# Interface variants of a minibinder against an archaeal DNA ligase

The target was an archaeal ATP-dependent DNA ligase, possibly a single domain of the enzyme. The binding site spanned several strands and their flanking loops, mixing hydrophobic side chains with histidines and charged residues.

Target sequence: MAIFVVQEHAASHLHWDLRLERNGVLKSWALPKEPPLEAGVKRLAIEVDGHPLGYEKFEGEIREGYGKGIVKRWDYGECKTEWKDGEVKTEFRGSKLRGRYVLARMKGKNWLFFKRDAK

Starting binder sequence: MTYKERLLKAAKNTAMLIKALEEVYNEAKKKGFSKKVMKELEDYTKEDFEEMIKNFKKDLKKIMKKYNQ

In silico complex, binder last:
């Protein structure tokens, strides 16, 4: 089991950061729209630089700094992840993200993030 | 990480977001935003991309202003 976090960054532009633990790094994607909660919804997820472990602990903390805003933990939990080049399959055990999801690379740093059908 | 280092990382990530969004937008614009081009992103409109890019550019400007202080 690994950990994941989704951090909501409420600044001048609301966005969500999905972070998945792999080998001591939080692999990260920025989502310009809210993560999908139901199958049939696909979200653009943009691959960004990873963060060291410990960054997922920003929960409810308001920090002065870049983009002056509030970082809220939108979701957090354990996950099982299968890593392939250009495809990440994750089973989330979060409060909001639950079940099987896919991150699939479209081109370069642009990925799709979506929940798989239960069937 | 120091405050300045966090600002620089935020700026780099914001710039990567803008670049990635512009690449999708420009490719779709060349091809007229057809369903064929946008088939994986049917929930996104031309206006969605334009608004996202505009707002992230504002965020980048704010970050760089603080970094240069």
């Amino acid at each position: 089991m690994a950990i994941f976090v989704v951090q909501e960054h409420a600044a001048s532009h609301l966005h969500w950061d999905l972070r998945l633990e792999r080998n001591g790094v939080l692999k990260s994607w920025a989502l310009p729209k809210e993560p999908p909660l139901e199958a049939g919804v696909k979200r653009l997820a943009i691959e960004v630089d990873g963060h060291p472990l410990g960054y997922e602990k920003f929960e409810g903390e308001i920090r002065e700094g870049y983009g002056k805003g509030i970082v809220k933990r939108w979701d957090y939990g354990e996950c099982k992840t299968e890593w392939k080049d250009g495809e990440v399959k994750t089973e989330f055990r979060g409060s909001k993200l639950r079940g099987r999801y896919v991150l699939a690379r479209m081109k370069g740093k642009n990925w799709l993030f979506f929940k798989r059908d239960a069937k | 990480m120091t405050y300045k280092e966090r600002l620089l990382k935020a700026a780099k990530n914001t710039a990567m977001l803008i670049k990635a969004l512009e690449e999708v937008y420009n490719e779709a614009k060349k091809k007229g935003f057809s369903k064929k081009v946008m088939k994986e992103l049917e929930d996104y409109t031309k206006e969605d991309f334009e608004e996202m890019i505009k707002n992230f550019k504002k965020d980048l400007k704010k970050i760089m202003k603080k970094y240069n202080q």

All structures and outcomes below were computed rather than measured, and real binding may differ.

The 69-residue binder met the target through two helices and their connecting loop. Helix 1 ran past target Y66, V48, I46 and N110, the loop lay against target K42, R43 and L44, and helix 2 faced target S12, H13, H15 and P32. Each step applied swaps to the current lead, the best design up to that point. Swaps always refer to the binder, and target residues are labeled as such.

## Helix 1 and the target's loops

Step 1 introduced L7I and V24F, which, per the model, probably enhanced recognition of the target greatly. Both helix 1 positions loosened their own contacts: I7 only grazed target Y66, and F24 only grazed target N110. Elsewhere, binder F49 settled against target L44, and binder D59 gained packing and a backbone hydrogen bond at target S12. The benefit may therefore have been indirect, and neither swap could be credited alone. This variant became the current lead.

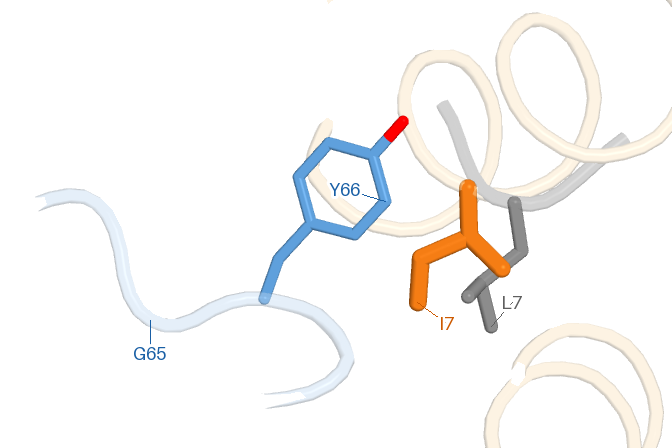
L7I beside target G65 and Y66, with the old side chain in gray, the new one in orange and target residues in blue. Throughout, dashed lines are the polar contacts of just the one model drawn; the text counts only contacts that most of the models share.

For the R6K and N13D variant of step 2, the predicted strength of binding shrank sharply. Binder N13 had rested on target V48 and hydrogen-bonded to the backbone of target D49. Aspartate lacks the amide donor and brought a negative charge close to that acidic residue, a plausible source of repulsion. K6 also gave up the salt bridge that arginine had made with target E64.

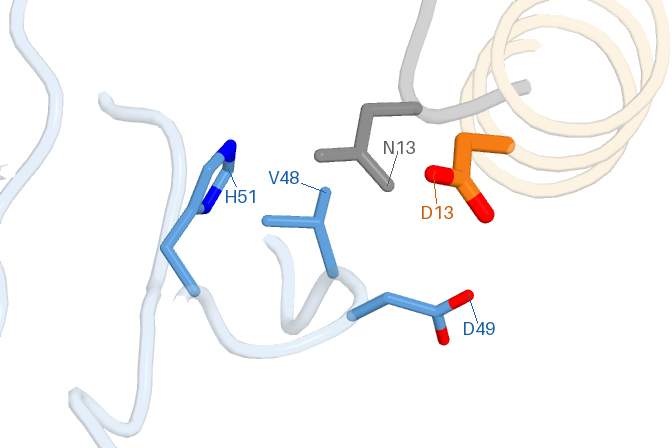
N13D near target V48, D49 and H51.

In step 3, modeled binding by the K9H, D59T and K66G variant trailed far behind that of the current lead. H9 still touched target H51 but lost lysine's hydrogen bond to the backbone of target G50. On helix 2, T59 merely leaned on target H13, whereas aspartate had hydrogen-bonded to target S12 and H13. These polar losses probably mattered more than the removal of binder K66, whose contacts had been marginal.

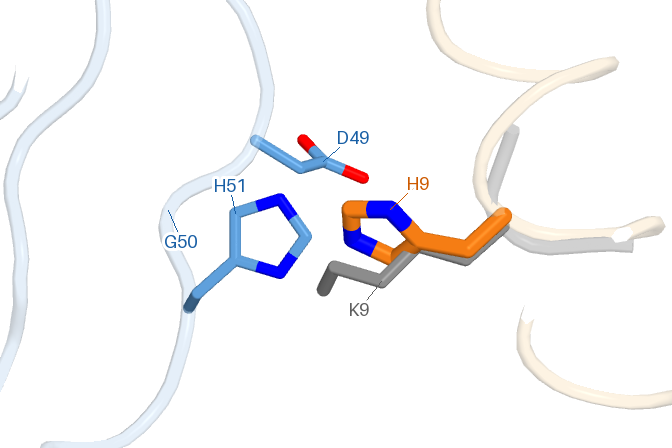
K9H alongside target D49, G50 and H51.

## The connecting loop and neighboring helix positions

With Y44W and D48Q in step 4, the binder appeared in the model to bind much less tightly. In the current lead, loop residue Y44 lay among target K33, R43 and L44 and hydrogen-bonded to the backbone of the last, while binder D48 paired with target K33. The variant could not be placed reliably, so its contacts were unknown. A bulkier ring without the hydroxyl, the missing charge, or both could have been responsible.

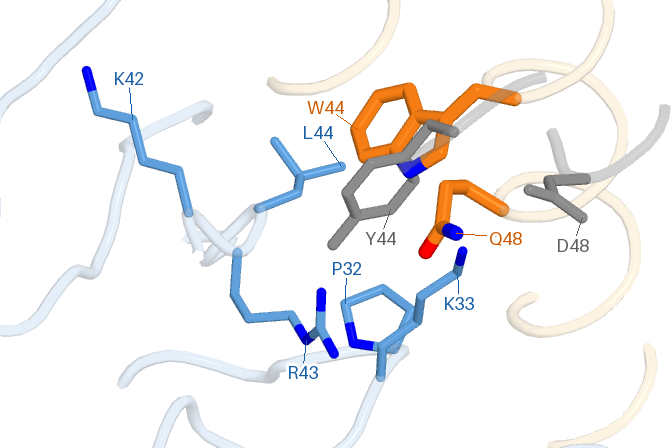
Y44W and D48Q laid onto the earlier design's pose, with target P32, K33, K42, R43 and L44.

Modeling of step 5 suggested that, upon R6K and Y44E, the binder lost much of its affinity. Again no dependable arrangement emerged. Glutamate might seem suited to target K33 and R43, but it offers little of tyrosine's flat packing surface. R6K, at the residue that had paired with target E64, may also have contributed.

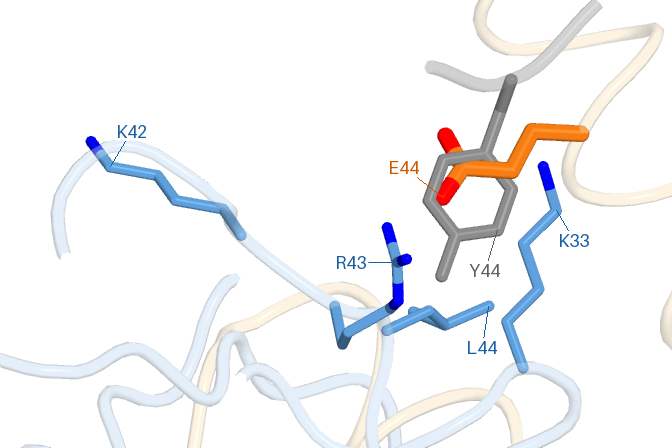
Y44E superimposed on the earlier design's pose, near target K33, K42, R43 and L44.

Step 6 combined A20G, F24V and F56Y, which, according to the model, probably left recognition intact. G20 kept the hydrogen bond to target N110, which was made by the binder's backbone and needed no side chain. V24 nestled against target L44 and N110. On helix 2, Y56 stayed on target H13 and H15, trading contact with target P32 for a hydrogen bond to the backbone of target L14. Gains and losses seemed to balance, and the swaps were not kept.

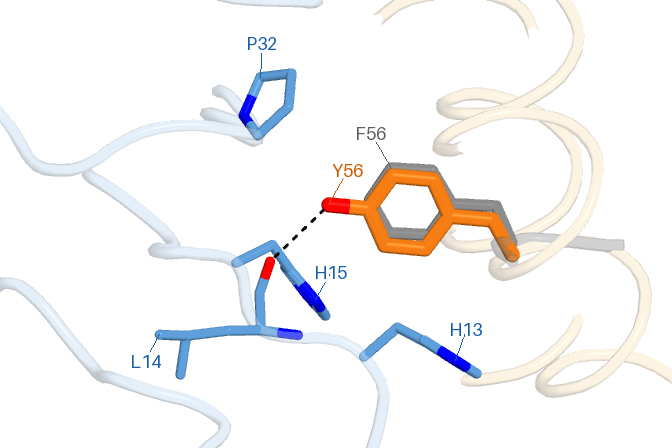
F56Y among target H13, L14, H15 and P32.

For the A10K and D43L variant of step 7, computed binding strength fell steeply. The small binder A10 had fitted against the ring of target Y66, whereas lysine found no stable partner. In the loop, L43 preserved the backbone hydrogen bond to target K33 but could not replace aspartate's salt bridge with target R43. Binder D59 also lost its bonds to the target backbone, suggesting a disturbance that reached helix 2.

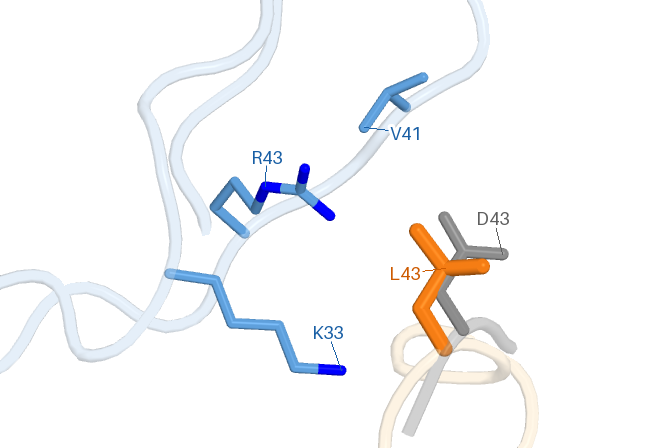
D43L next to target K33, V41 and R43.

In step 8, predicted binding by the A20M, D43V and K66V variant fell far short of that of the current lead. The model gave no trustworthy placement from which to read new contacts. Methionine may have crowded the close approach of helix 1 to target N110, and V43 lacked the charge to pair with target R43. Binder K66 had only skimmed the target.

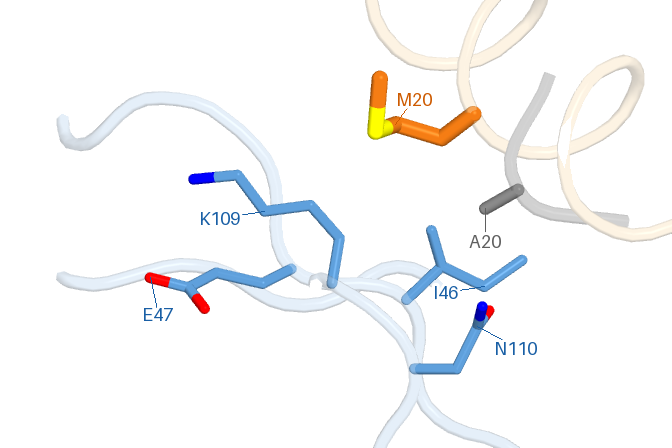
A20M with target I46, E47, K109 and N110.

## The middle of helix 1 and the face of helix 2

With L17I, A20L and D59E in step 9, the binder was predicted to hold the target far less tightly. I17 kept leucine's contacts with target A30 and I46 and added target V48, but position 20 lost its backbone hydrogen bond to target N110. E59 lay against target L14 instead of bonding to target S12 and H13. Since glutamate preserves the charge, side-chain length seemed important for those bonds.

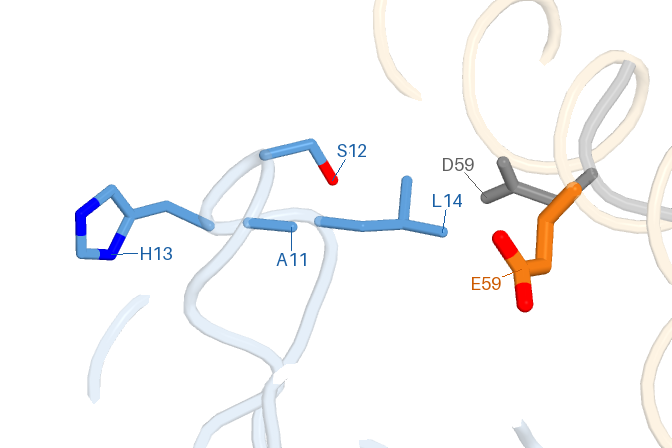
D59E beside target A11, S12, H13 and L14.

Modeling of step 10 indicated that, upon A20G and F56Y, the binder retained its affinity. As in step 6, G20 held its bond to target N110, and the hydroxyl-bearing Y56 reached the backbone of target L14 while leaving target P32. Here binder F24 remained and touched target M106. The similar outcomes implied little preference between phenylalanine and valine at position 24 in this background. The current lead was unchanged.

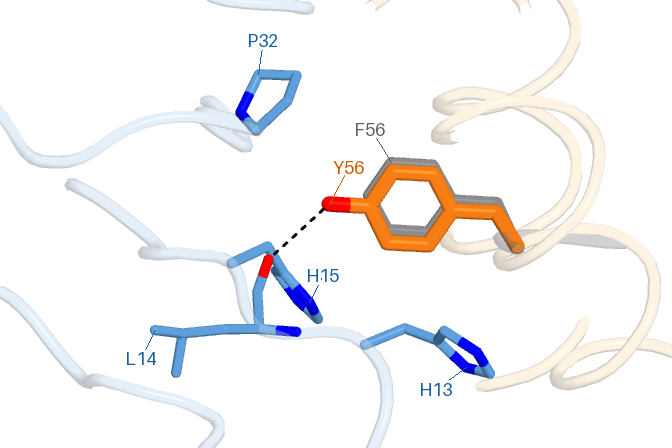
F56Y against target H13, L14, H15 and P32.

In step 11, computed binding by the I7G, D43E and D59S variant lagged far behind that of the current lead. E43 reproduced aspartate's interactions with target K33 and R43, and G7 gave up only a light touch on target Y66. S59, however, scarcely reached target H13 and lost aspartate's hydrogen bonds. That was the most visible candidate cause, although glycine could also have destabilized helix 1.

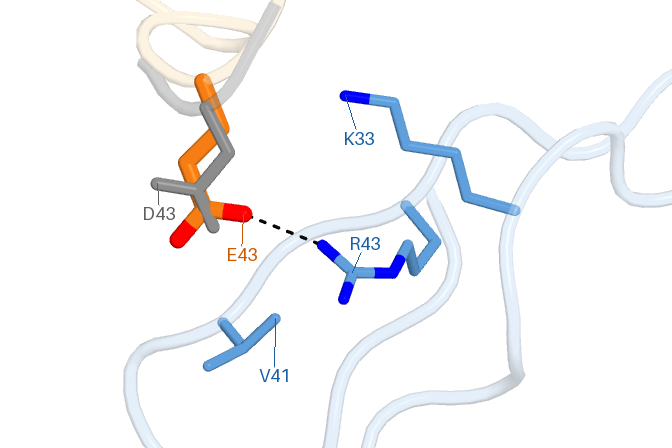
D43E near target K33, V41 and R43.

Step 12 brought together L17V, A20G and F24V, which, per the model, probably enhanced recognition. V17 only brushed target A30, I46 and V48, where leucine had pressed on the first two. G20 kept its bond to target N110, and V24 rested on target L44 and N110. Smaller side chains may have let helix 1 seat more comfortably on the strands. A20G and F24V had been neutral alongside F56Y, which pointed toward L17V without isolating it. All three swaps were carried forward as the current lead.

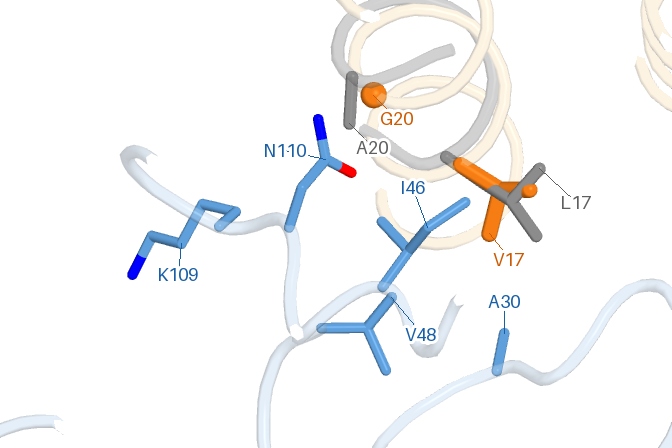
L17V and A20G facing target A30, I46, V48, K109 and N110.

For the M16T and N55H variant of step 13, the expected strength of binding shrank. T16 maintained methionine's contact with target V48 and added target K109. H55 formed hydrogen bonds to target S12 and H13, which asparagine had simply rested against. Meanwhile, binder D59 lost part of its hold on target S12, and binder A10 left target Y66, so the new bonds may have come at the expense of existing contacts.

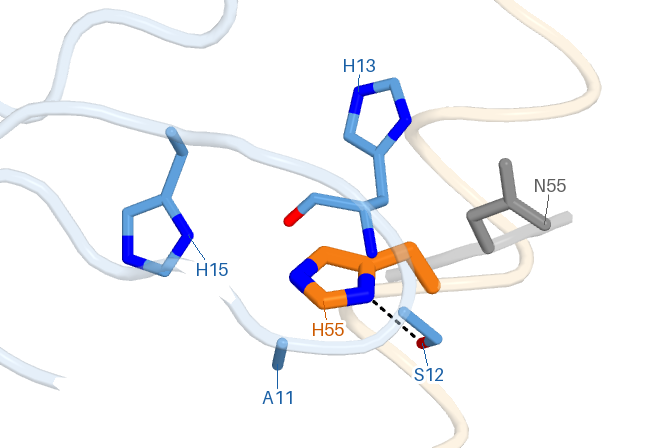
N55H alongside target A11, S12, H13 and H15.

In step 14, modeled binding by the Y3E and M16K variant resembled that of the current lead. Position 3 had no lasting contact before or after. K16 lay on target V48 as methionine had and formed a salt bridge with target D49, but binder K12 lost its own bridge to that residue. One lysine apparently stood in for another, and the swaps were not adopted.

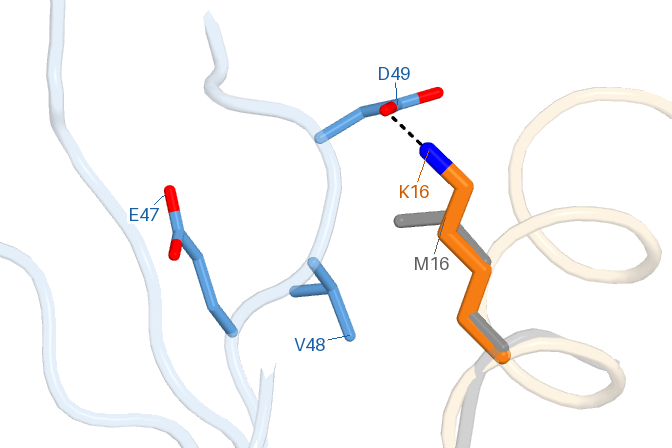
M16K beside target E47, V48 and D49.

## Helix 1 and the loop along the target's strands

With Y3M, A10L and Y44V in step 15, the modeled binder appeared to bind much less tightly. The binder shifted position: L10 met target Y55, E59 and I62 instead of target Y66, and the previously free position 3 reached target F58. V44 retained only the contact with target K33, and binder E40 lost its salt bridge to target K42. New contacts near the start of helix 1 apparently did not offset the loosened loop.

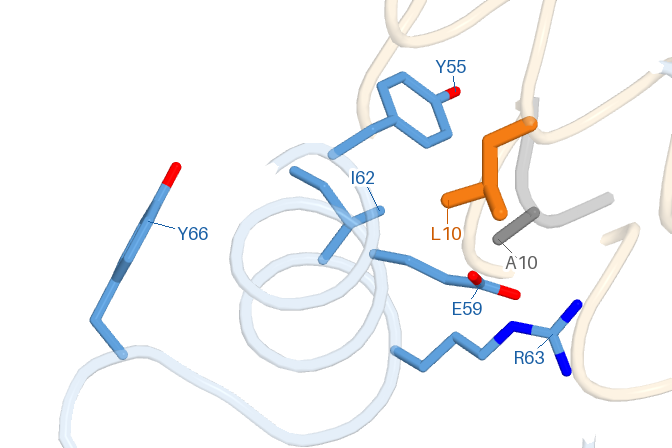
A10L among target Y55, E59, I62, R63 and Y66.

Modeling of step 16 suggested that, upon V17I and Y44G, the binder lost a great deal of affinity. Its position on the target became uncertain. Glycine removed the entire side chain that had engaged target K33, R43 and L44. This seemed a likelier cause than an extra methyl group near target A30 and I46, though the swaps were not separated.

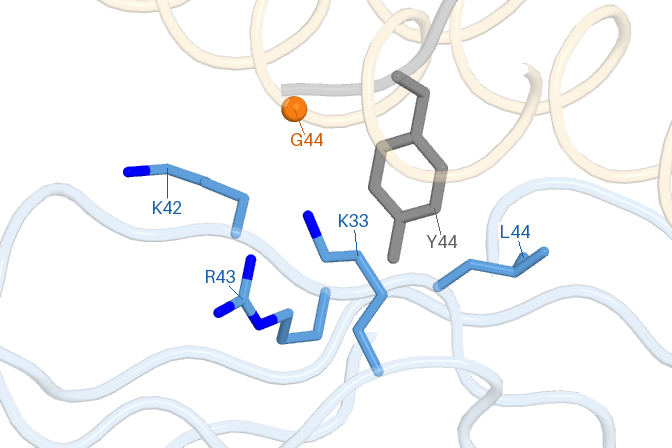
Y44G with target K33, K42, R43 and L44.

Step 17 introduced K9R, N13M and Y44F, which, per the model, probably impaired recognition severely. R9 kept the bond to target G50 and hydrogen-bonded to target H51. M13 still touched target V48, and F44 still lay on target K33 and L44, but their respective hydrogen bonds to the backbone of target D49 and L44 were gone. Hydrophobic contact alone thus seemed insufficient at one or both positions.

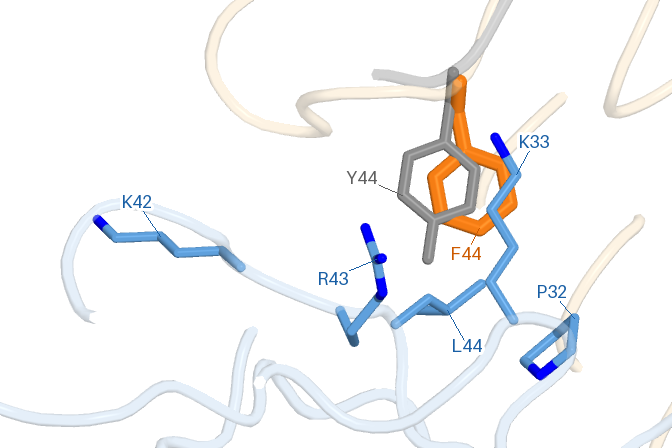
Y44F against target P32, K33, K42, R43 and L44.

For the N13Y and V17F variant of step 18, predicted binding strength dropped markedly. Y13 exchanged the bond to target D49 for bonds to target H15 and D17, and F17 pressed on target H15, A30, P32 and I46, where valine had made only light contact. However, binder K9 left target G50 and H51, and binder E40 parted from target K42. The large rings may have propped the binder away from these outlying partners.

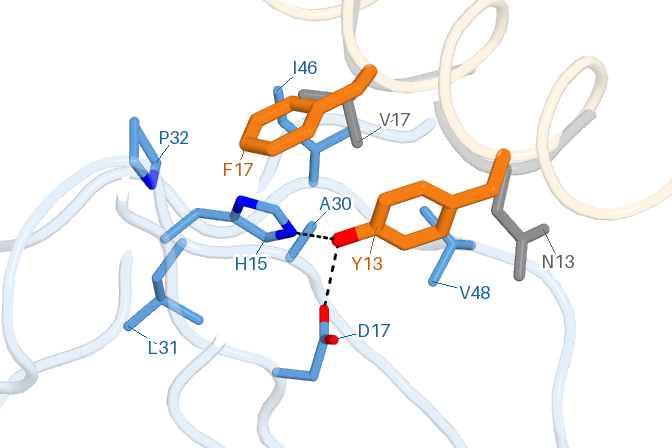
N13Y and V17F among target H15, D17, A30, P32, I46 and V48.

In step 19, computed binding by the N13V, E23F and V24M variant trailed that of the current lead by a wide margin. F23 reached target K107, where glutamate had only skimmed target N110, and M24 added target M106 to valine's contacts. V13, though, lost hold of target V48 and D49, and binder G20 and E40 lost their polar links to target N110 and K42. The added packing probably could not compensate.

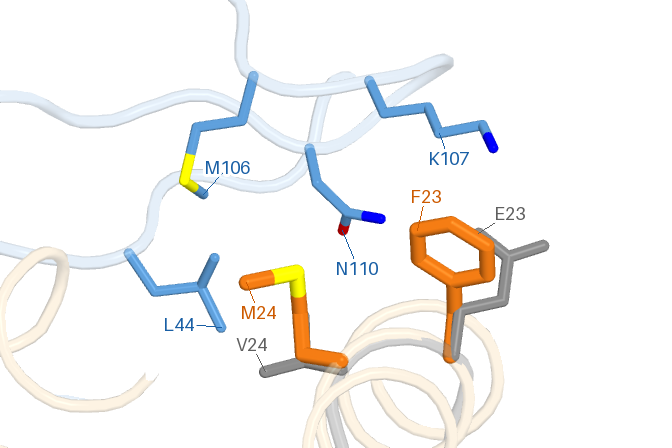
V24M and E23F near target L44, M106, K107 and N110.

## The whole interface

The best design overall came from step 12 and was predicted to bind far better than the start. It carried L7I, L17V and A20G, position 24 having returned to valine, and its interface was modeled with confidence.

Final binder sequence: MTYKERILKAAKNTAMVIKGLEEVYNEAKKKGFSKKVMKELEDYTKEDFEEMIKNFKKDLKKIMKKYNQ

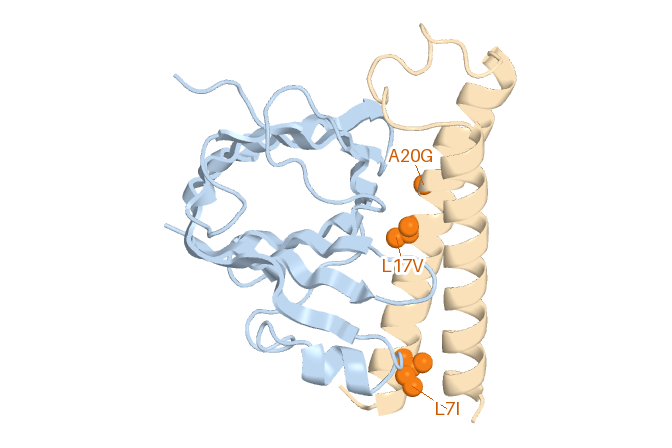
The final complex, with the target in pale blue, the binder in pale orange and side chains that differ from the start as orange spheres.

Because swaps always came in groups, preferences at single positions remained inferences. The predictions favored a binder anchored by side chains that hydrogen-bond to the target's backbone: N13 to target D49, Y44 to target L44, and D59 to target S12 and H13. Every variant that replaced one of these fared far worse, even with a close chemical relative. Support came from binder K9 at target G50, an aromatic residue at position 56 against target H13 and H15, and the acidic binder residues E40, D43 and D48 opposite target K42, R43 and K33.

Along helix 1, the predictions favored small side chains: alanine at position 10, valine at 17 and glycine or alanine at 20. Positions 3, 16 and 24 allowed some variation. The changes to avoid, by the same predictions, were added bulk at positions 10, 17 and 20, a negative charge at position 13, loss of the acids facing the target's basic patch, and extra packing gained at the cost of the anchoring hydrogen bonds.